# Designing a minibinder for ribosomal protein bS6

The target was bS6, a small ribosomal subunit protein from Verrucomicrobiota. Its site spanned a β-sheet, a helix and nearby loops.

Target sequence: MKRYEGLFILNGSITKEDTIKEVIEKITQEIIAVGGRVETIQKMDKRPFARVANKKHTSGYYVNFVFECQPTVLANLRNKFAFDEQIFRIIFTCASKKSLAVANEEKQKQ

Starting binder: GYYIETFEYKDEEGYKVRAEVLYEPGHYDPEYAPVVGMILIAEDKNGEDVEDESIYEPVEKLIEIIKEKYPKNESLKDTLEELKGFVEYKLSQ

Backbone model:
Amino acid sequence: MKRYEGLFILNGSITKEDTIKEVIEKITQEIIAVGGRVETIQKMDKRPFARVANKKHTSGYYVNFVFECQPTVLANLRNKFAFDEQIFRIIFTCASKKSLAVANEEKQKQ
Amino acid sequence: GYYIETFEYKDEEGYKVRAEVLYEPGHYDPEYAPVVGMILIAEDKNGEDVEDESIYEPVEKLIEIIKEKYPKNESLKDTLEELKGFVEYKLSQ
Repeated sequence: MKRYEGLFILNGSITKEDTIKEVIEKITQEIIAVGGRVETIQKMDKRPFARVANKKHTSGYYVNFVFECQPTVLANLRNKFAFDEQIFRIIFTCASKKSLAVANEEKQKQ
Repeated sequence: GYYIETFEYKDEEGYKVRAEVLYEPGHYDPEYAPVVGMILIAEDKNGEDVEDESIYEPVEKLIEIIKEKYPKNESLKDTLEELKGFVEYKLSQ
């Protein structure tokens, strides 16, 4: 098991909070289905894209997941999510031991 | 096909960065294939995962290598800008 961060950029046409919650739950269940585990979900709200080449797609809803899975299944997760019409783009990277989990503990102590 | 393509860069200190790019299927030429996902892995010389400021310049070098290979792929450029922003966000934590 390794820890990863996944930046999910949801389709900007999604504006209803209930739909965002449904997509977040779907992502969570897919991670669980491959034997993974979700540690943290950070909603980063609607944001303009860093670069806009296509004027039809100018913004999206950003969600960061910290999760664990076997490295061998990470590409399968990427493939499943990349072809989901509700998910515009995904970027996975490694997560350090001190990432969002440590930050959350410090906030709770305050 | 060009369903998945891997790019690597290793610097003088042994930091290795690797990007796995997932292209939308059904395209013959990666120059014009939309990018739907990306995985970035960064490792030190011992093969251990690294996520601190030491990977920033290797990641920028990797991004330039990818852009140079497919200079007309606008979806790839968009994805690489999101990657750059995500790495900067994580390093600022």

All structures and effects on binding were computed, and none was measured. Each step mutated the template, the best design so far, which changed only when predicted binding improved.

## Around the target's Arg51 and Arg78

Swapping leucine 22 to glutamate and lysine 77 to isoleucine gave predicted binding much like the template's. On binder strand 2, Glu22 formed a salt bridge with target Arg78 but left Asn79. On helix 2, Ile77 removed a like charge beside target Arg51. Binder Glu74 lost its hydrogen bond to Arg51, perhaps offsetting these gains.

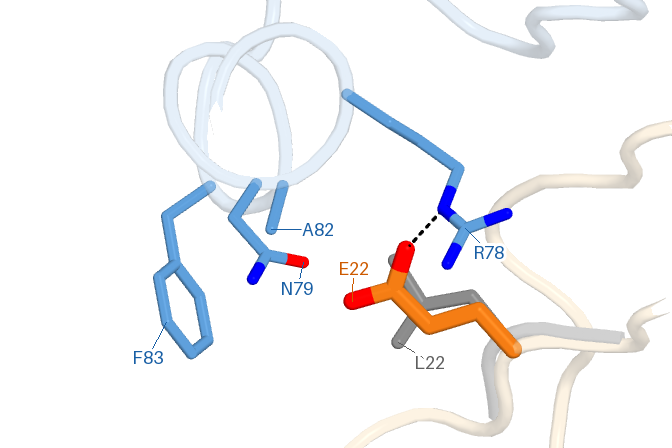
Leucine 22 to glutamate near target Arg78 and Asn79, with the old side chain gray, the new orange and target residues blue. These views use one predicted model apiece and draw its polar contacts as dashes; the discussion ignores those that don't recur across predictions.

Introducing glycine 37 to proline, leucine 40 to isoleucine, aspartate 78 to histidine and phenylalanine 86 to tyrosine sharply lowered predicted binding. His78 gave up the salt bridge to target Arg51. Tyr86 hydrogen-bonded to target Glu5 but lost packing on Asn64, Ile91 and Thr93. Proline, a poor strand former, may also have strained strand 3.

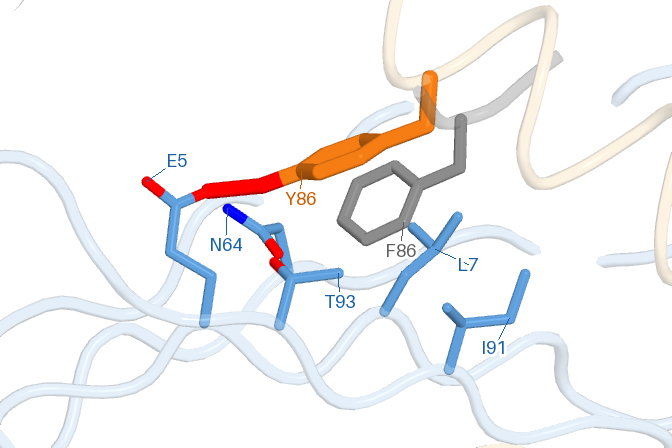
Phenylalanine 86 to tyrosine, with target Glu5, Leu7, Asn64, Ile91 and Thr93.

With isoleucine 4 to glutamate, isoleucine 39 to tryptophan, lysine 77 to glutamate and aspartate 78 to glutamine, engagement likely faded. Strand 1's Glu4 paired with target Arg78, but Trp39 stopped packing there. Both Glu77 and Gln78 lost contact with target Arg51, possibly loosening helix 2's hold.

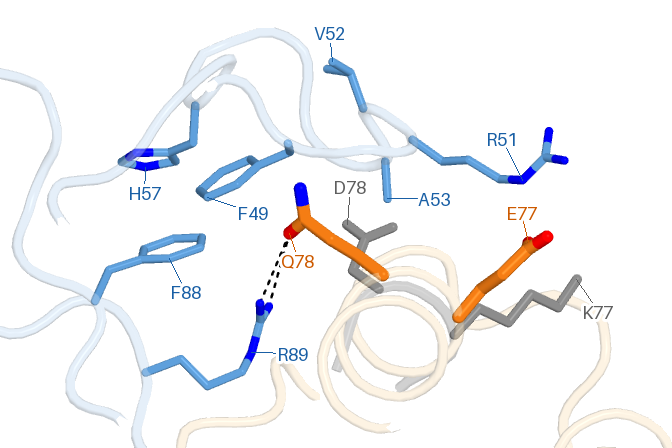
Aspartate 78 to glutamine and lysine 77 to glutamate, near target Phe49, Arg51 and Arg89.

Glutamate 20 to aspartate, isoleucine 41 to phenylalanine, glutamate 74 to tyrosine and lysine 77 to arginine were thought to leave the binder less able to bind. The shorter Asp20 missed target Arg78. Tyr74 lost the salt bridge to target Arg51, while Arg77 kept a positive charge nearby, a plausibly unfavorable combination.

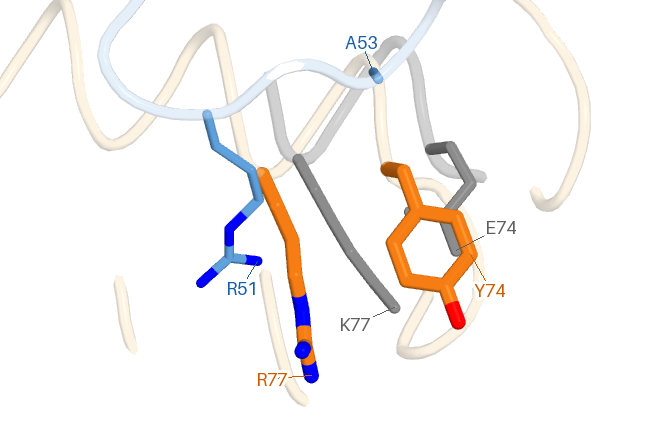
Glutamate 74 to tyrosine and lysine 77 to arginine, beside target Arg51 and Ala53.

## Strand 2 and its neighbors

By the model's account, glutamate 20 to threonine, valine 36 to lysine and glutamate 51 to proline likely enhanced binding, and this design became the template. The contacts did not explain why. Thr20 surrendered the salt bridge to target Arg78, loop residue Pro51 left target Ser96, and strand 3's Lys36 rested on target Ala82 as valine had.

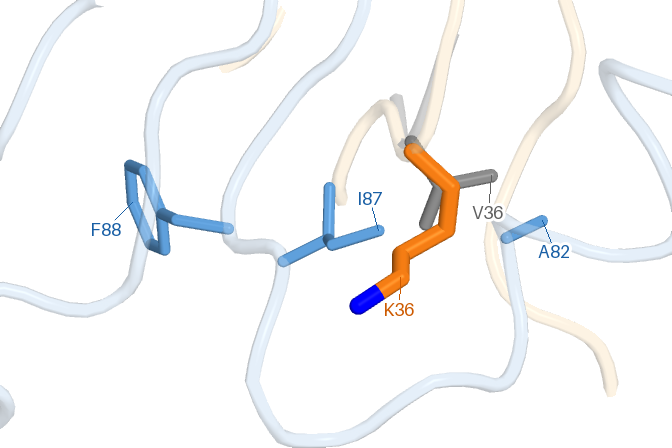
Valine 36 to lysine, with target Ala82, Ile87 and Phe88.

After threonine 20 to phenylalanine, lysine 77 to tyrosine and aspartate 78 to methionine, modelled binding ended up about level. Phe20 only grazed target Arg78. Tyr77 removed the like charge near target Arg51, and Met78 packed on target Phe49, Arg51 and Ala53, perhaps compensating for its lost salt bridge.

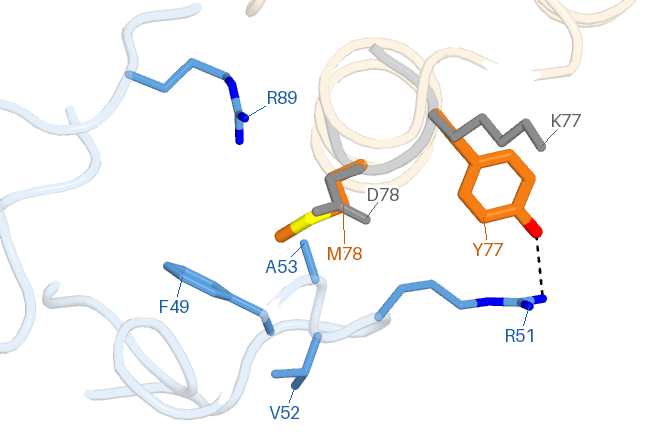
Aspartate 78 to methionine and lysine 77 to tyrosine, near target Phe49, Arg51 and Ala53.

Introducing leucine 22 to glutamate, proline 25 to aspartate, leucine 40 to alanine and glutamate 81 to methionine lowered predicted binding. Glu22 again paired with target Arg78, but loop residue Asp25 left target Phe83, Ala40 left Thr93 and Met81 left Ala50. The lost packing may have outweighed the charge pair.

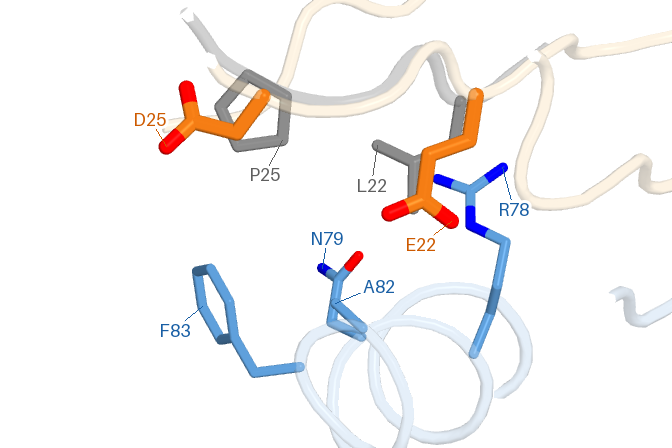
Leucine 22 to glutamate and proline 25 to aspartate, near target Arg78 and Phe83.

## Strand 3 and the sheet edge

With methionine 38 to arginine, isoleucine 41 to methionine and aspartate 49 to glycine, engagement likely weakened. Met38's backbone had hydrogen-bonded to target Ile90 and Phe92, joining the two proteins' strands. Arg38 lost those bonds and lay against the like-charged target Arg89 as the binder shifted position. Gly49 also dropped a salt bridge to target Lys2.

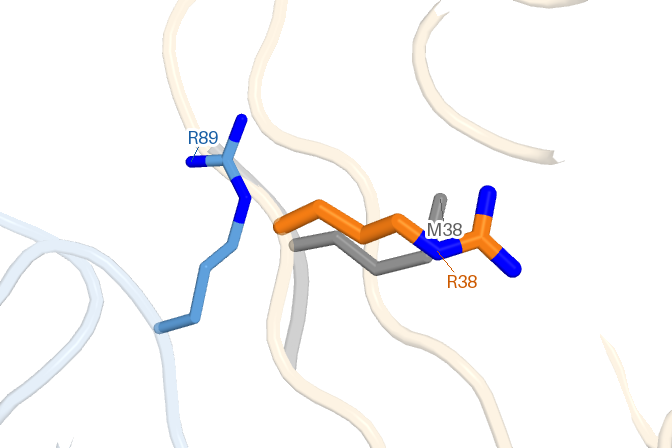
Methionine 38 to arginine beside target Arg89, with the old binder laid onto the new pose.

Tyrosine 2 to threonine, glycine 37 to phenylalanine and isoleucine 41 to valine were thought to leave the binder about as able to bind. Phe37 added packing on target Arg78, Phe81, Ile90 and Phe92. The smaller Thr2 and Val41 withdrew from target Asn79 and Cys94 respectively, which may have cancelled that gain.

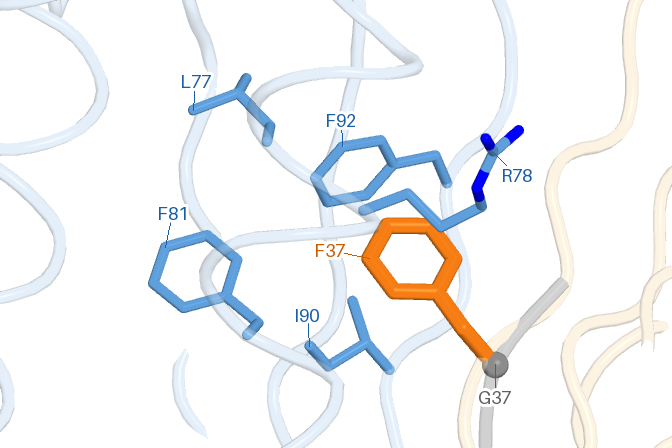
Glycine 37 to phenylalanine, among target Arg78, Phe81, Ile90 and Phe92.

According to the model, glycine 37 to leucine and methionine 38 to tryptophan likely diminished binding greatly. Leu37 packed on target Arg78 and Ile90, while Trp38 kept the strand pairing and reached target Ile91. The contacts offered little explanation, although the bulky indole may have crowded the interface.

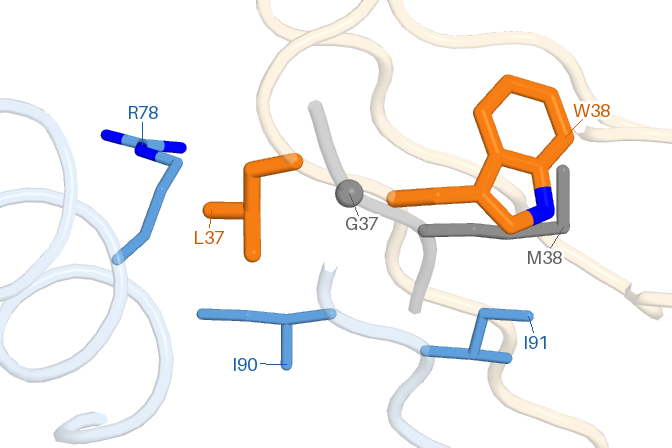
Methionine 38 to tryptophan and glycine 37 to leucine, with target Arg78, Ile90 and Ile91.

Swapping lysine 36 to valine, aspartate 49 to proline and proline 58 to valine produced a weaker predicted binder. Val36 stayed on target Ala82 and gained a backbone bond to Ile90. Pro49 traded the salt bridge with target Lys2 for packing on Lys97, and helix 1's Val58 made no steady contact. No clear cause emerged.

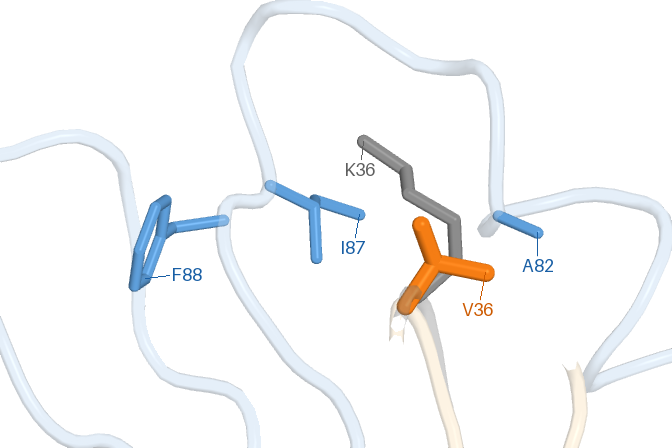
Lysine 36 to valine, with target Ala82, Ile87 and Phe88.

Introducing leucine 22 to glutamate, methionine 38 to phenylalanine and phenylalanine 86 to asparagine reduced predicted binding. Glu22 paired with target Arg78 and Phe38 reached target Ile91. However, the small, polar Asn86 scarcely reached target Leu7 and abandoned Glu5, Asn64 and Thr93, probably leaving the sheet poorly covered.

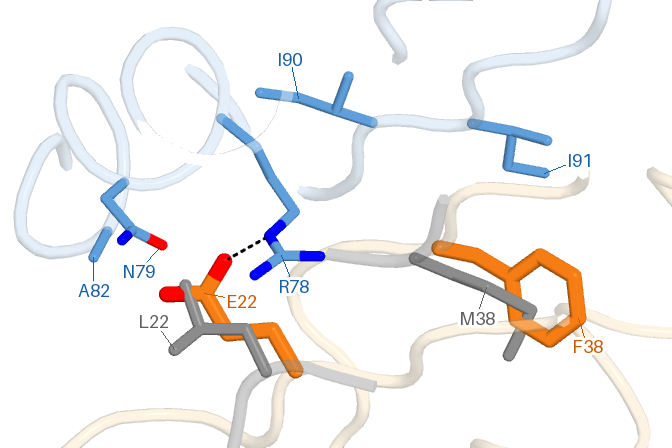
Methionine 38 to phenylalanine and leucine 22 to glutamate, near target Arg78, Ile90 and Ile91.

## The rim of the site

With leucine 22 to glutamine and aspartate 52 to isoleucine, engagement likely intensified, and both mutations entered the template. Gln22 kept packing on target Arg78, and its amide hydrogen-bonded to Asn79. In a binder loop, Ile52 set a nonpolar side chain on target Thr93. Binder Lys36 also bonded to the backbone of target Asp84 and Ile87. Any of these might have helped.

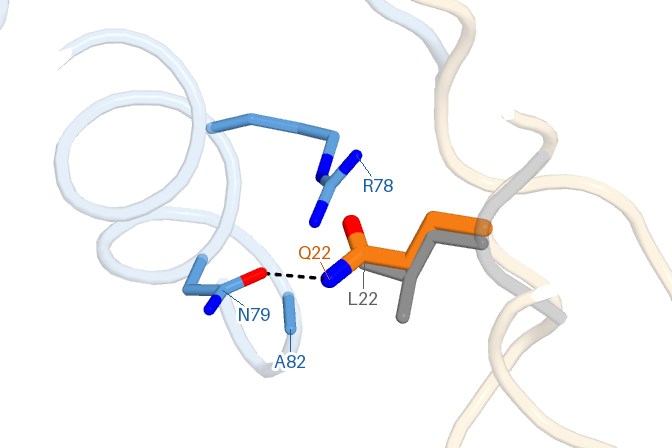
Leucine 22 to glutamine, beside target Arg78, Asn79 and Ala82.

Threonine 20 to alanine, glutamine 22 to histidine, leucine 40 to lysine and tyrosine 89 to tryptophan were thought to leave the binder far less able to bind. His22 bonded to target Arg78 instead of Asn79, and helix 2's Trp89 lost tyrosine's hydrogen bond to target Gln42. Lys40 kept its backbone pairing but put a charge in a formerly hydrophobic position, possibly at considerable cost.

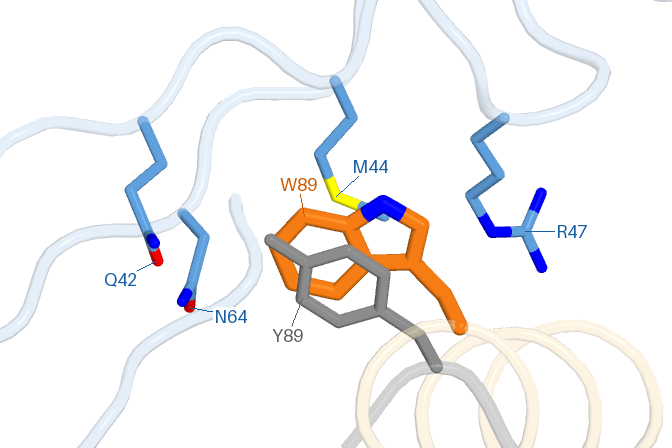
Tyrosine 89 to tryptophan, with target Gln42, Met44, Arg47 and Asn64.

From the model, methionine 38 to leucine, isoleucine 39 to valine, aspartate 49 to serine and glycine 85 to alanine likely enhanced binding, giving a new template. Leu38 preserved the strand pairing, while Val39 kept target Arg78 and Phe92 but released Leu74 and Ala75. Ser49 gave up the salt bridge to target Lys2. Ala85 only brushed target Ala50, but may have steadied helix 2, since alanine favors helices more than glycine does.

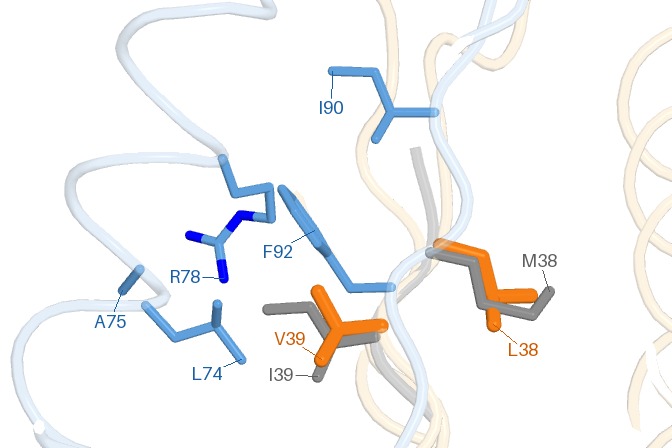
Isoleucine 39 to valine and methionine 38 to leucine, near target Arg78, Ile90 and Phe92.

## Helix 2 across the sheet face

After lysine 36 to methionine, isoleucine 41 to lysine, glutamate 82 to valine and phenylalanine 86 to serine, predicted binding ended up far weaker. The binder could no longer be placed reliably. Lys36 had bonded to target backbone, Ile41 had packed on target Tyr4 and Cys94, and Glu82 had bonded to target Ala50 and Tyr62. Losing these side chains along with the Phe86 ring probably removed too many anchors.

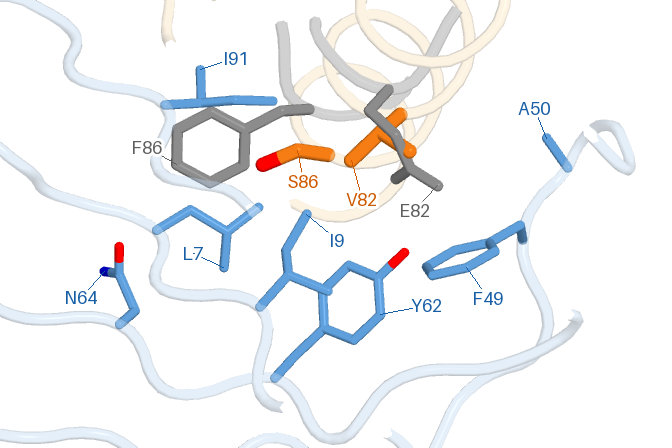
Glutamate 82 to valine and phenylalanine 86 to serine, near target Leu7, Ile9, Tyr62 and Asn64.

Introducing serine 49 to tyrosine, isoleucine 52 to valine, aspartate 78 to asparagine and lysine 90 to arginine lowered predicted binding. Tyr49 bonded to target Tyr4, Val52 stayed on Thr93, and Arg90 gained a salt bridge with target Glu5. Neutral Asn78 reduced the salt bridge with target Arg51 to a hydrogen bond, a possible cause.

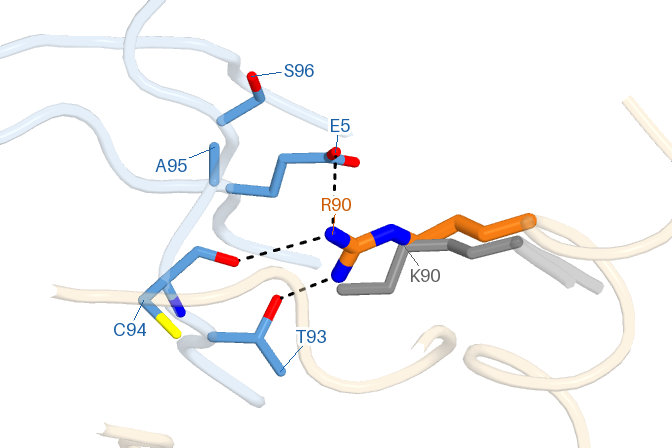
Lysine 90 to arginine, with target Glu5, Thr93 and Cys94.

With leucine 40 to methionine and aspartate 78 to proline, engagement likely faded steeply. Met40 lost its backbone bond to target Cys94. Pro78 could not form the salt bridge with target Arg51 and, lacking an amide hydrogen, may have distorted helix 2.

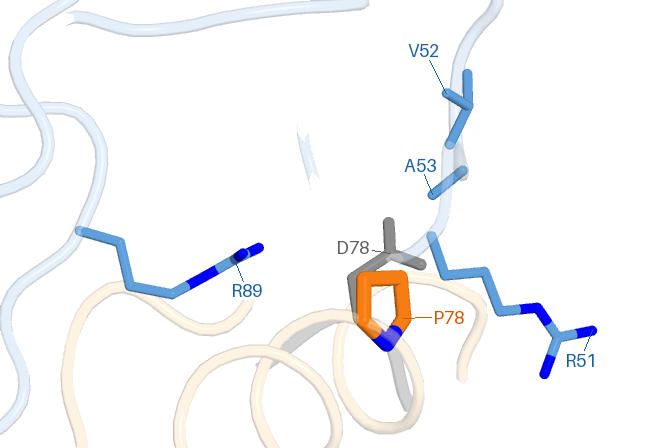
Aspartate 78 to proline, near target Arg51, Ala53 and Arg89.

## The whole interface

The best design was the template that introduced Leu38, Val39, Ser49 and Ala85. It also carried Thr20, Gln22, Lys36, Pro51 and Ile52, and was predicted to bind far better than the start.

Final binder: GYYIETFEYKDEEGYKVRATVQYEPGHYDPEYAPVKGLVLIAEDKNGESVPIESIYEPVEKLIEIIKEKYPKNESLKDTLEELKAFVEYKLSQ

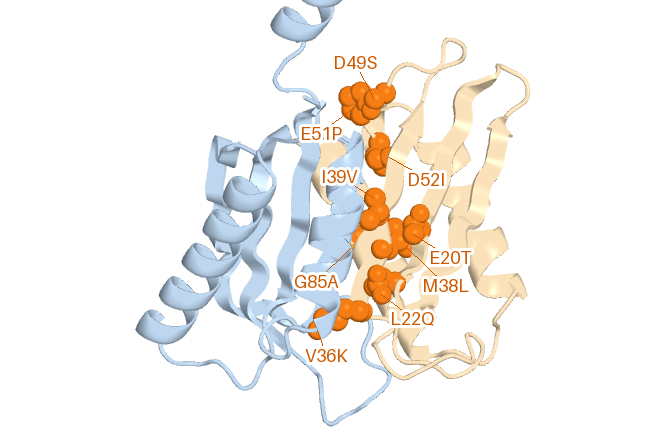
The final complex, with the target pale blue, the binder pale orange and side chains differing from the start as orange spheres.

Because mutations came in groups, individual preferences remained inferences. The predictions favored a binder strand paired with target Ile90, Phe92 and Cys94, carrying lysine at 36 and moderately sized aliphatic residues from 38 to 41. Beside the target's helix, they favored glutamine at binder position 22, and over target Thr93, isoleucine at 52.

On helix 2, they favored Phe86 covering the target's sheet, Glu82 bonding to target Tyr62, and acidic Glu74 and Asp78 facing target Arg51, although a design with Met78 was tolerated. Designs with arginine or aromatics at 38, replacements for Leu40 or Phe86, or proline at 37 or 78 all fared worse. Extra salt bridges to target Arg78 never came with better predicted binding.